# Fitting a minibinder to the PRD domain of DagR

How does a small protein cover a helical surface where oily side chains lie right beside charged ones? Burying the former is generally favorable, while stripping water from the latter has a cost. An 86-residue minibinder faced this problem on the PRD domain of DagR, a transcriptional regulator from Salmonella typhimurium.

Target sequence: LNPQRILKEMEGVFNHLTSSLSLKPSRQVTLRFLIHCCCMVERIVINRKPLQMALESQPNLDARAFSVIKSAFLPIEDAYAIRLSDAEYFYIYELLYS

Starting binder: SRAERDRVALSDRGLLILARDTYRELSRIRRAGLSRAERERAFRRLLAGAPVEVLELLAGRAANLDEETAEIVREVLEEARRRERQ

Backbone model:
């Protein structure tokens, strides 16, 4: 597993997401997203340990944004032969809209 | 030393690399089959050298850490913040 490649890939995902969702993320949101997603991919690939608690959907969840997020990670899921649970996607959604 | 008093903020890329590498080492320690006491000492040794900003990024990453590791990260972060306020 190549951590430099993963970081570059997560930067690509982030750029795609911020463009698709018209977000202007802060420095802190950017750093949190990149570190979280890199660590998440490694955790799932190496440890096969998804989030232990099920996160329920947010009452104010933007369904279109949630769908865009899922779509943006499809190539990552395919490339690493992993599946992100809805809990992972809810956490990422909260990160982006924090 | 001058580094302690003139601490220069890491670039965003430097913070990302250091936080990622620290997470990887936390994960390696977790998998090493150590006793709880040995694991805690190893975590604290690793985290003792980390800048406050790295600790903040790791603590904000509780979803990627088990409960034991996350608690130790938060404790070390709290200690580090106290030292900076002195």
């Amino acid at each position: 597993l190549n951590p430099q490649r993963i970081l570059k890939e997560m930067e690509g995902v982030f750029n795609h997401l911020t463009s698709s969702l018209s977000l202007k993320p802060s420095r802190q949101v950017t750093l949190r997203f990149l570190i979280h997603c890199c660590c998440m991919v490694e955790r799932i690939v190496i440890n096969r340990k998804p989030l232990q608690m099920a996160l329920e959907s947010q009452p104010n969840l933007d369904a279109r944004a949630f769908s865009v997020i899922k779509s943006a990670f499809l190539p990552i899921e395919d490339a690493y032969a992993i599946r992100l649970s809805d809990a992972e996607y809810f956490y990422i959604y909260e990160l982006l809209y924090s | 030393s001058r580094a302690e008093r003139d601490r220069v903020a890491l670039s965003d890329r430097g913070l990302l690399i250091l936080a990622r590498d620290t997470y990887r080492e936390l994960s390696r320690i977790r998998r090493a089959g150590l006793s709880r006491a040995e694991r805690e000492r190893a975590f604290r040794r690793l985290l003792a050298g980390a800048p406050v900003e790295v600790l903040e990024l790791l603590a904000g990453r509780a979803a990627n850490l088990d409960e034991e590791t996350a608690e130790i990260v938060r404790e070390v972060l709290e200690e580090a913040r106290r030292r900076e306020r002195q």

Every structure and binding outcome here was computed, not measured. Each step mutated the running best binder, and only improvements were carried forward.

## Step 1: Ala63→Trp

Ala63, in a binder loop, rested against the target's Leu51 and Tyr91. Introduced into the binder, Ala63→Trp gave a severely compromised predicted affinity. No reliable pose emerged, suggesting that the bulky indole did not fit.

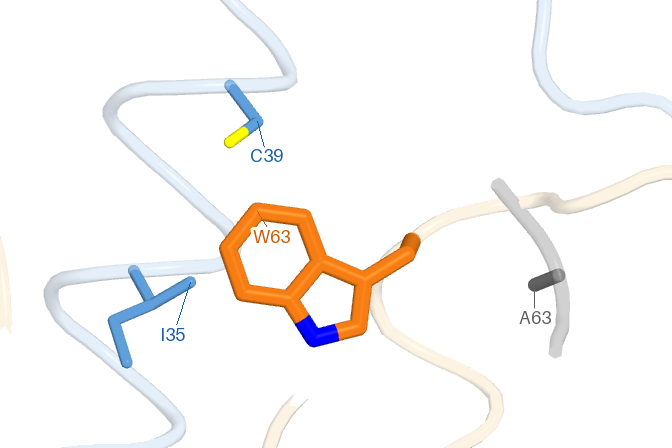
Ala63→Trp near target Ile35 and Cys39, with the old side chain gray, the new one orange and target residues blue. In every panel, a dashed line is a polar contact in that particular model; a bond that most other predictions lack is treated as absent in the text.

## Step 2: Leu16→Asp, Ala19→Phe and Arg31→Thr

On the binder's second helix, Leu16 touched target Leu31, Leu34 and Ile35, Ala19 met Ile35, and Arg31 grazed Asn47. For the triple mutant, modelled association was strongly disfavored relative to the running best, and its placement was uncertain. Burying aspartate among hydrocarbons was a plausible cause, although the other mutations could have contributed.

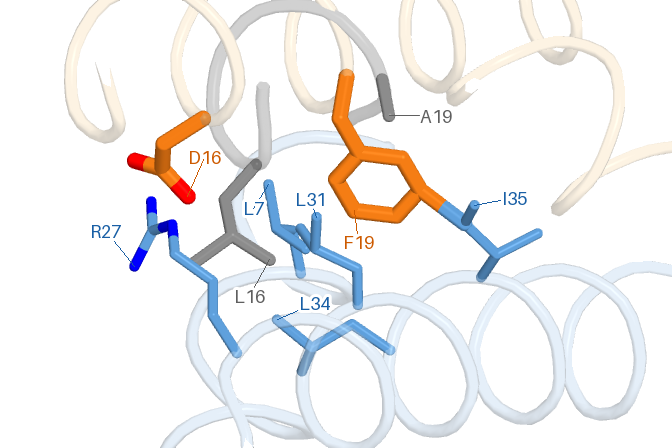
Leu16→Asp and Ala19→Phe near target Leu31, Leu34 and Ile35.

## Step 3: Leu16→Phe

Here Leu16 alone changed, facing the same hydrophobic target patch. The Leu16→Phe mutant was expected to bind far less avidly than the running best. It found no convincing pose, perhaps because a rigid ring could not fit where branched leucine had.

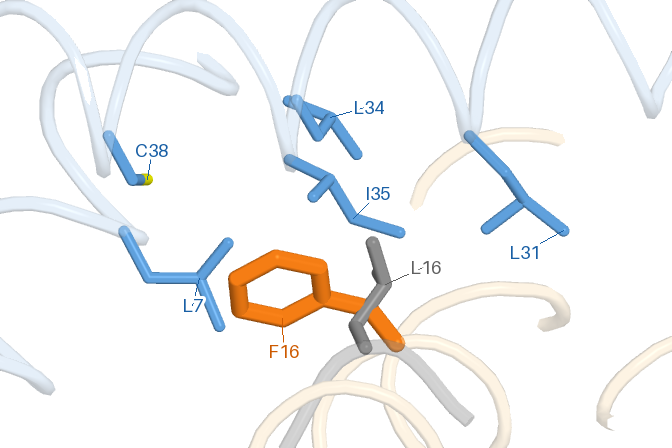
Leu16→Phe near target Leu7, Leu31, Leu34, Ile35 and Cys38.

## Step 4: Ile17→Met

Ile17, also on the second helix, made no consistent target contact. Ile17→Met was a predicted gain for binding and was kept.

Methionine reached target Pro3, Gln4 and Leu7, probably thanks to its longer, flexible chain. The pose shifted, bringing binder Arg13 and Leu16 against target Leu7 and pairing binder Arg20 with target Glu42, while some loop contacts disappeared.

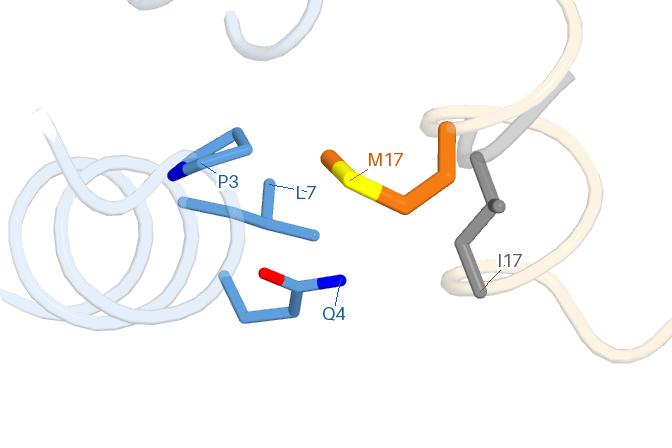
Ile17→Met near target Pro3, Gln4 and Leu7.

## Step 5: Met17→Ile, Tyr23→Phe and Ala50→Leu

Met17 covered target Pro3, Gln4 and Leu7, binder Tyr23 brushed target Cys39, and Ala50 sat in a loop without a steady partner. Introducing these mutations sharply decreased computed affinity, leaving no dependable pose. Losing methionine may have contributed, but the starting design had docked with isoleucine, so the contacts did not explain so large a drop.

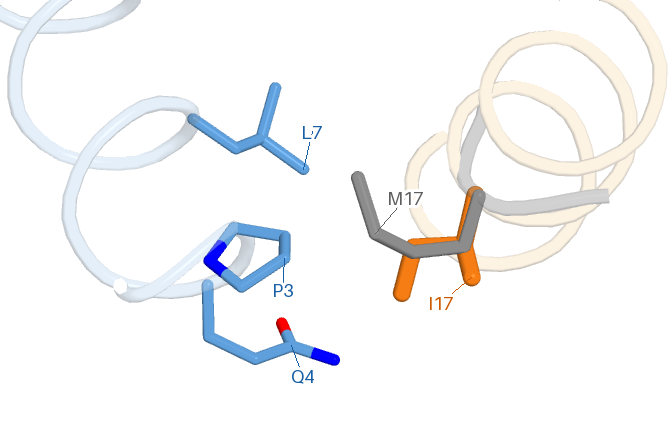
Met17→Ile near target Pro3, Gln4 and Leu7.

## Step 6: Leu16→Phe

In the shifted pose, Leu16 touched target Leu7 as well as Leu31, Leu34 and Ile35. In the prediction, Leu16→Phe seemed to hurt binding badly. Again no credible pose appeared, strengthening the inference that this patch had little room for a ring.

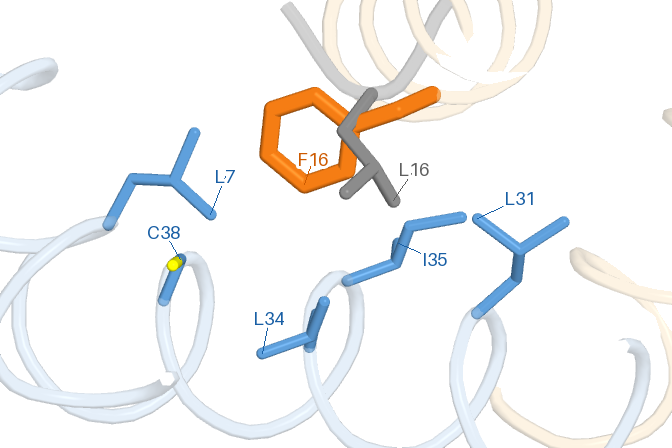
Leu16→Phe beside target Leu7, Leu31, Leu34, Ile35 and Cys38.

## Step 7: Leu16→Ala, Arg20→Phe and Phe43→Tyr

Leu16 occupied its hydrophobic patch, while Arg20 touched target Pro3 and formed a salt bridge with Glu42. Phe43, on the binder's third helix, had no lasting target contact. Together, the mutations gave a greatly improved predicted affinity, and all were carried forward.

The pose moved again, with Phe20 nestling against target Pro3, Ile6, Cys38, Cys39 and Glu42. Ala16 no longer reached target Leu31, and Tyr43 remained unengaged. Burial of the new ring was the likeliest explanation, though Arg20→Phe was never tested alone.

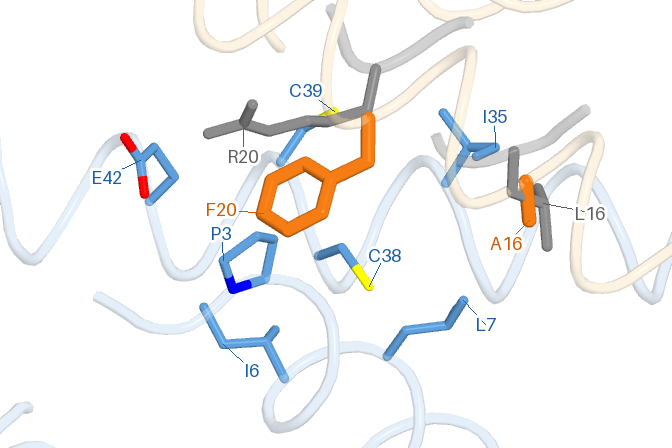
Arg20→Phe and Leu16→Ala near target Pro3, Ile6, Leu7, Ile35, Cys38, Cys39 and Glu42.

## Step 8: Ala16→Leu

Ala16 still touched target Leu7, Leu34 and Ile35. For the binder carrying Ala16→Leu, modelled association was favored over the running best, so leucine stayed. It regained target Leu31, apparently filling space that alanine left empty. The previous step had probably succeeded despite its alanine.

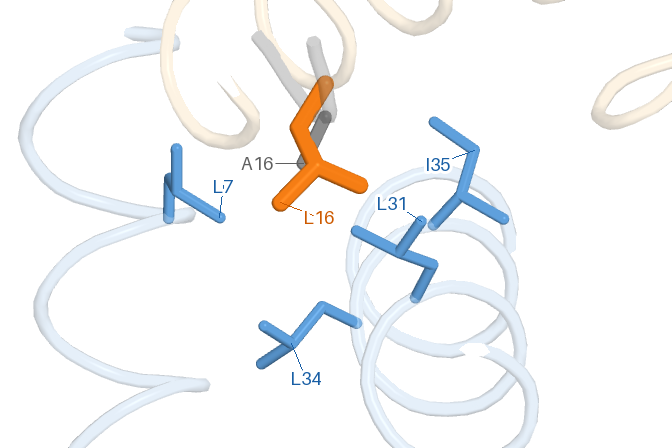
Ala16→Leu near target Leu7, Leu31, Leu34 and Ile35.

## Step 9: Ala62→Arg

The binder's loop residue Ala62 lacked a regular partner. The Ala62→Arg mutant was expected to bind about as well as the running best and was set aside. Arginine lay against target Ile35 and made a backbone hydrogen bond to Tyr91, but losses elsewhere, including binder Leu57's contact with target Ile35, may have offset this.

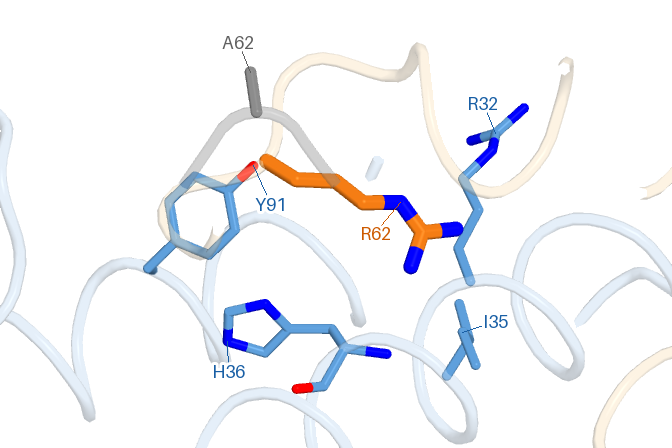
Ala62→Arg near target Arg32, Ile35, His36 and Tyr91.

## Step 10: Arg24→Ile

Arg24, on the second helix, touched target Pro3, hydrogen-bonded to the Leu1 backbone and formed a salt bridge with Glu42. Arg24→Ile was roughly binding-neutral in the model and was not adopted. Isoleucine retained target Pro3, while binder Tyr23 and Ser27 hydrogen-bonded to target Glu42, possibly compensating for the salt bridge.

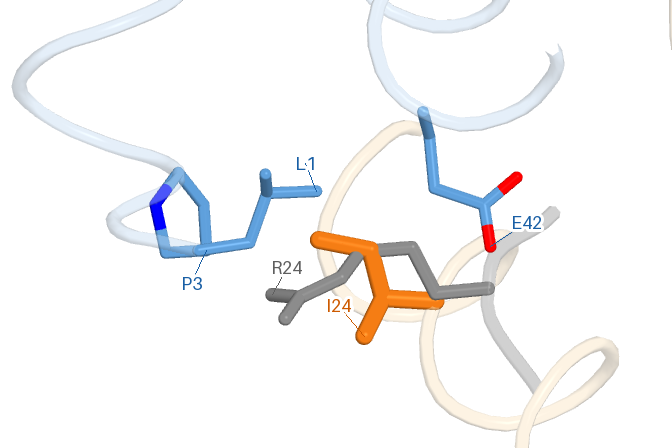
Arg24→Ile near target Leu1, Pro3 and Glu42.

## Step 11: Tyr23→Thr, Arg61→Asn and Ala63→Leu

Tyr23 leaned on target Cys39 and Glu42. In the binder loop, Ala63 met target Tyr91, which Arg61 only skimmed. Introducing the three mutations decreased predicted affinity.

Asn61 reached target Ile35, and Leu63 touched target His36, Leu51 and Tyr91, but Thr23 lost target Glu42. Removing the tyrosine ring or crowding the loop may have outweighed the added packing.

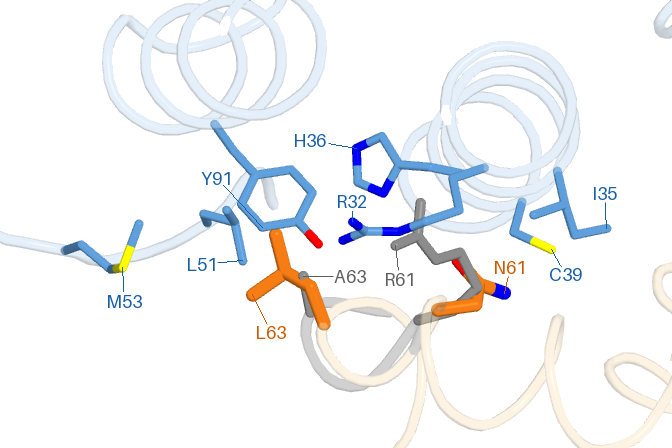
Ala63→Leu and Arg61→Asn near target Ile35, His36, Leu51 and Tyr91.

## Step 12: Met17→Ser, Arg61→Asp and Asn64→His

Met17 covered target Pro3, Gln4 and Leu7, and Arg61 grazed target Tyr91. The binder loop's Asn64 touched target Cys39 and hydrogen-bonded to His36, Arg43 and the Met40 backbone. In the model, this combination seemed to hurt binding slightly.

Ser17 hydrogen-bonded to target Gln4, Asp61 to target His36 and Tyr91, and His64 to target His36 and Arg43. These polar contacts perhaps fell just short of repaying methionine's lost packing.

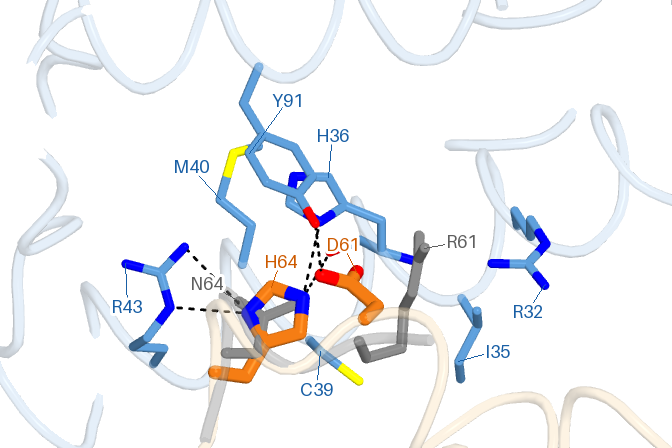
Asn64→His and Arg61→Asp near target His36, Cys39, Met40, Arg43 and Tyr91.

## Step 13: Asp12→Thr, Met17→Leu and Arg31→Asn

Along the second helix, Asp12 paired with target Arg27 and touched Leu31, Met17 held its usual patch, and Arg31 hydrogen-bonded to target Asn47. The mutations gave an essentially conserved predicted affinity and were not retained.

Thr12 lost the salt bridge, whereas Leu17 and Asn31 kept their predecessors' partners. This suggested that the bridge was dispensable here and that leucine could stand in for methionine.

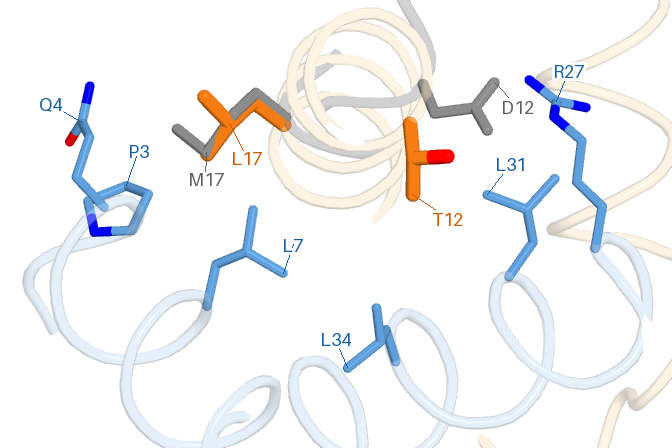
Met17→Leu and Asp12→Thr near target Pro3, Gln4, Leu7, Arg27 and Leu31.

## Step 14: Arg24→Ile, Arg61→Gln and Ala62→Arg

Arg24 engaged target Leu1, Pro3 and Glu42, Arg61 brushed target Tyr91, and Ala62 had no steady partner. For this mutant, computed association was slightly favored over the running best, and the mutations were kept.

Ile24 lay against target Pro3 and Glu42, Gln61 against target Ile35, and Arg62 against target Met53. Binder Ala63 gained contact with target Leu51 and a backbone-to-backbone hydrogen bond with Gln52. Since Arg24→Ile and Ala62→Arg had each been about neutral alone, the small gain probably came from Gln61 or from the combination.

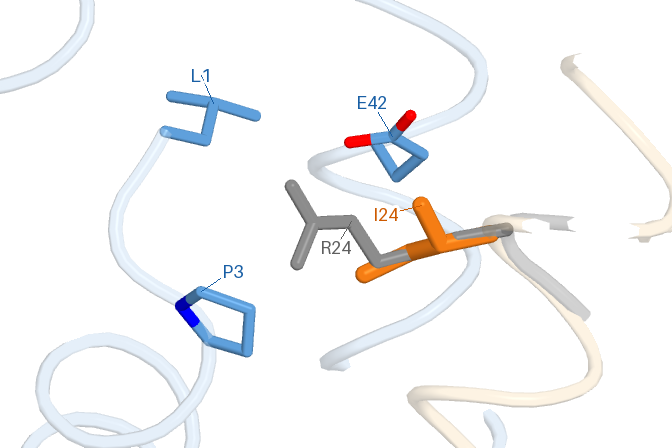
Arg24→Ile beside target Leu1, Pro3 and Glu42.

## The resulting binder

Step 14 produced the best design overall, predicted to bind far better than the start, with a confidently modelled interface. It carried Ile17→Met, Arg20→Phe, Arg24→Ile, Phe43→Tyr, Arg61→Gln and Ala62→Arg.

Final sequence: SRAERDRVALSDRGLLMLAFDTYIELSRIRRAGLSRAERERAYRRLLAGAPVEVLELLAGQRANLDEETAEIVREVLEEARRRERQ

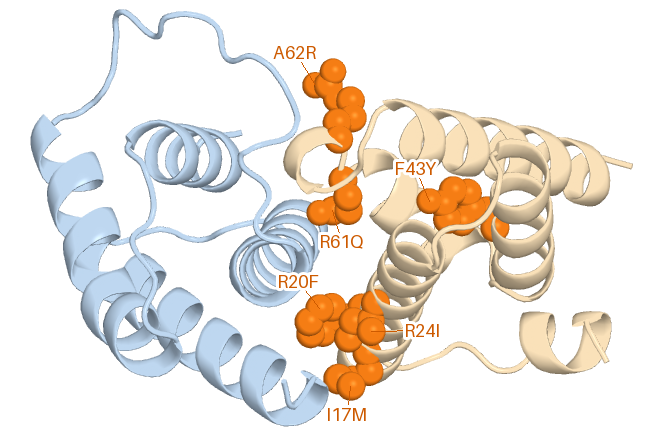
The final complex, with the target pale blue, the binder pale orange and side chains that differ from the start as orange spheres.

## What DagR wants from a binder

The predictions favored a closely fitted hydrophobic face on the binder's second helix. That meant leucine at 16 against target Leu7, Leu31, Leu34 and Ile35, and methionine, or perhaps leucine, at 17 against target Pro3, Gln4 and Leu7. It probably also meant phenylalanine at 20, reaching target Ile6, Cys38 and Cys39, with binder Tyr23 alongside.

In the binder loop, the favored designs kept a small Ala63 and a hydrogen-bonding Asn64. Salt bridges from binder positions 12 and 24 appeared replaceable, and extra contacts did not guarantee a gain. The predictions argued most clearly against phenylalanine at 16 and tryptophan at 63, and less directly against burying a charge at 16.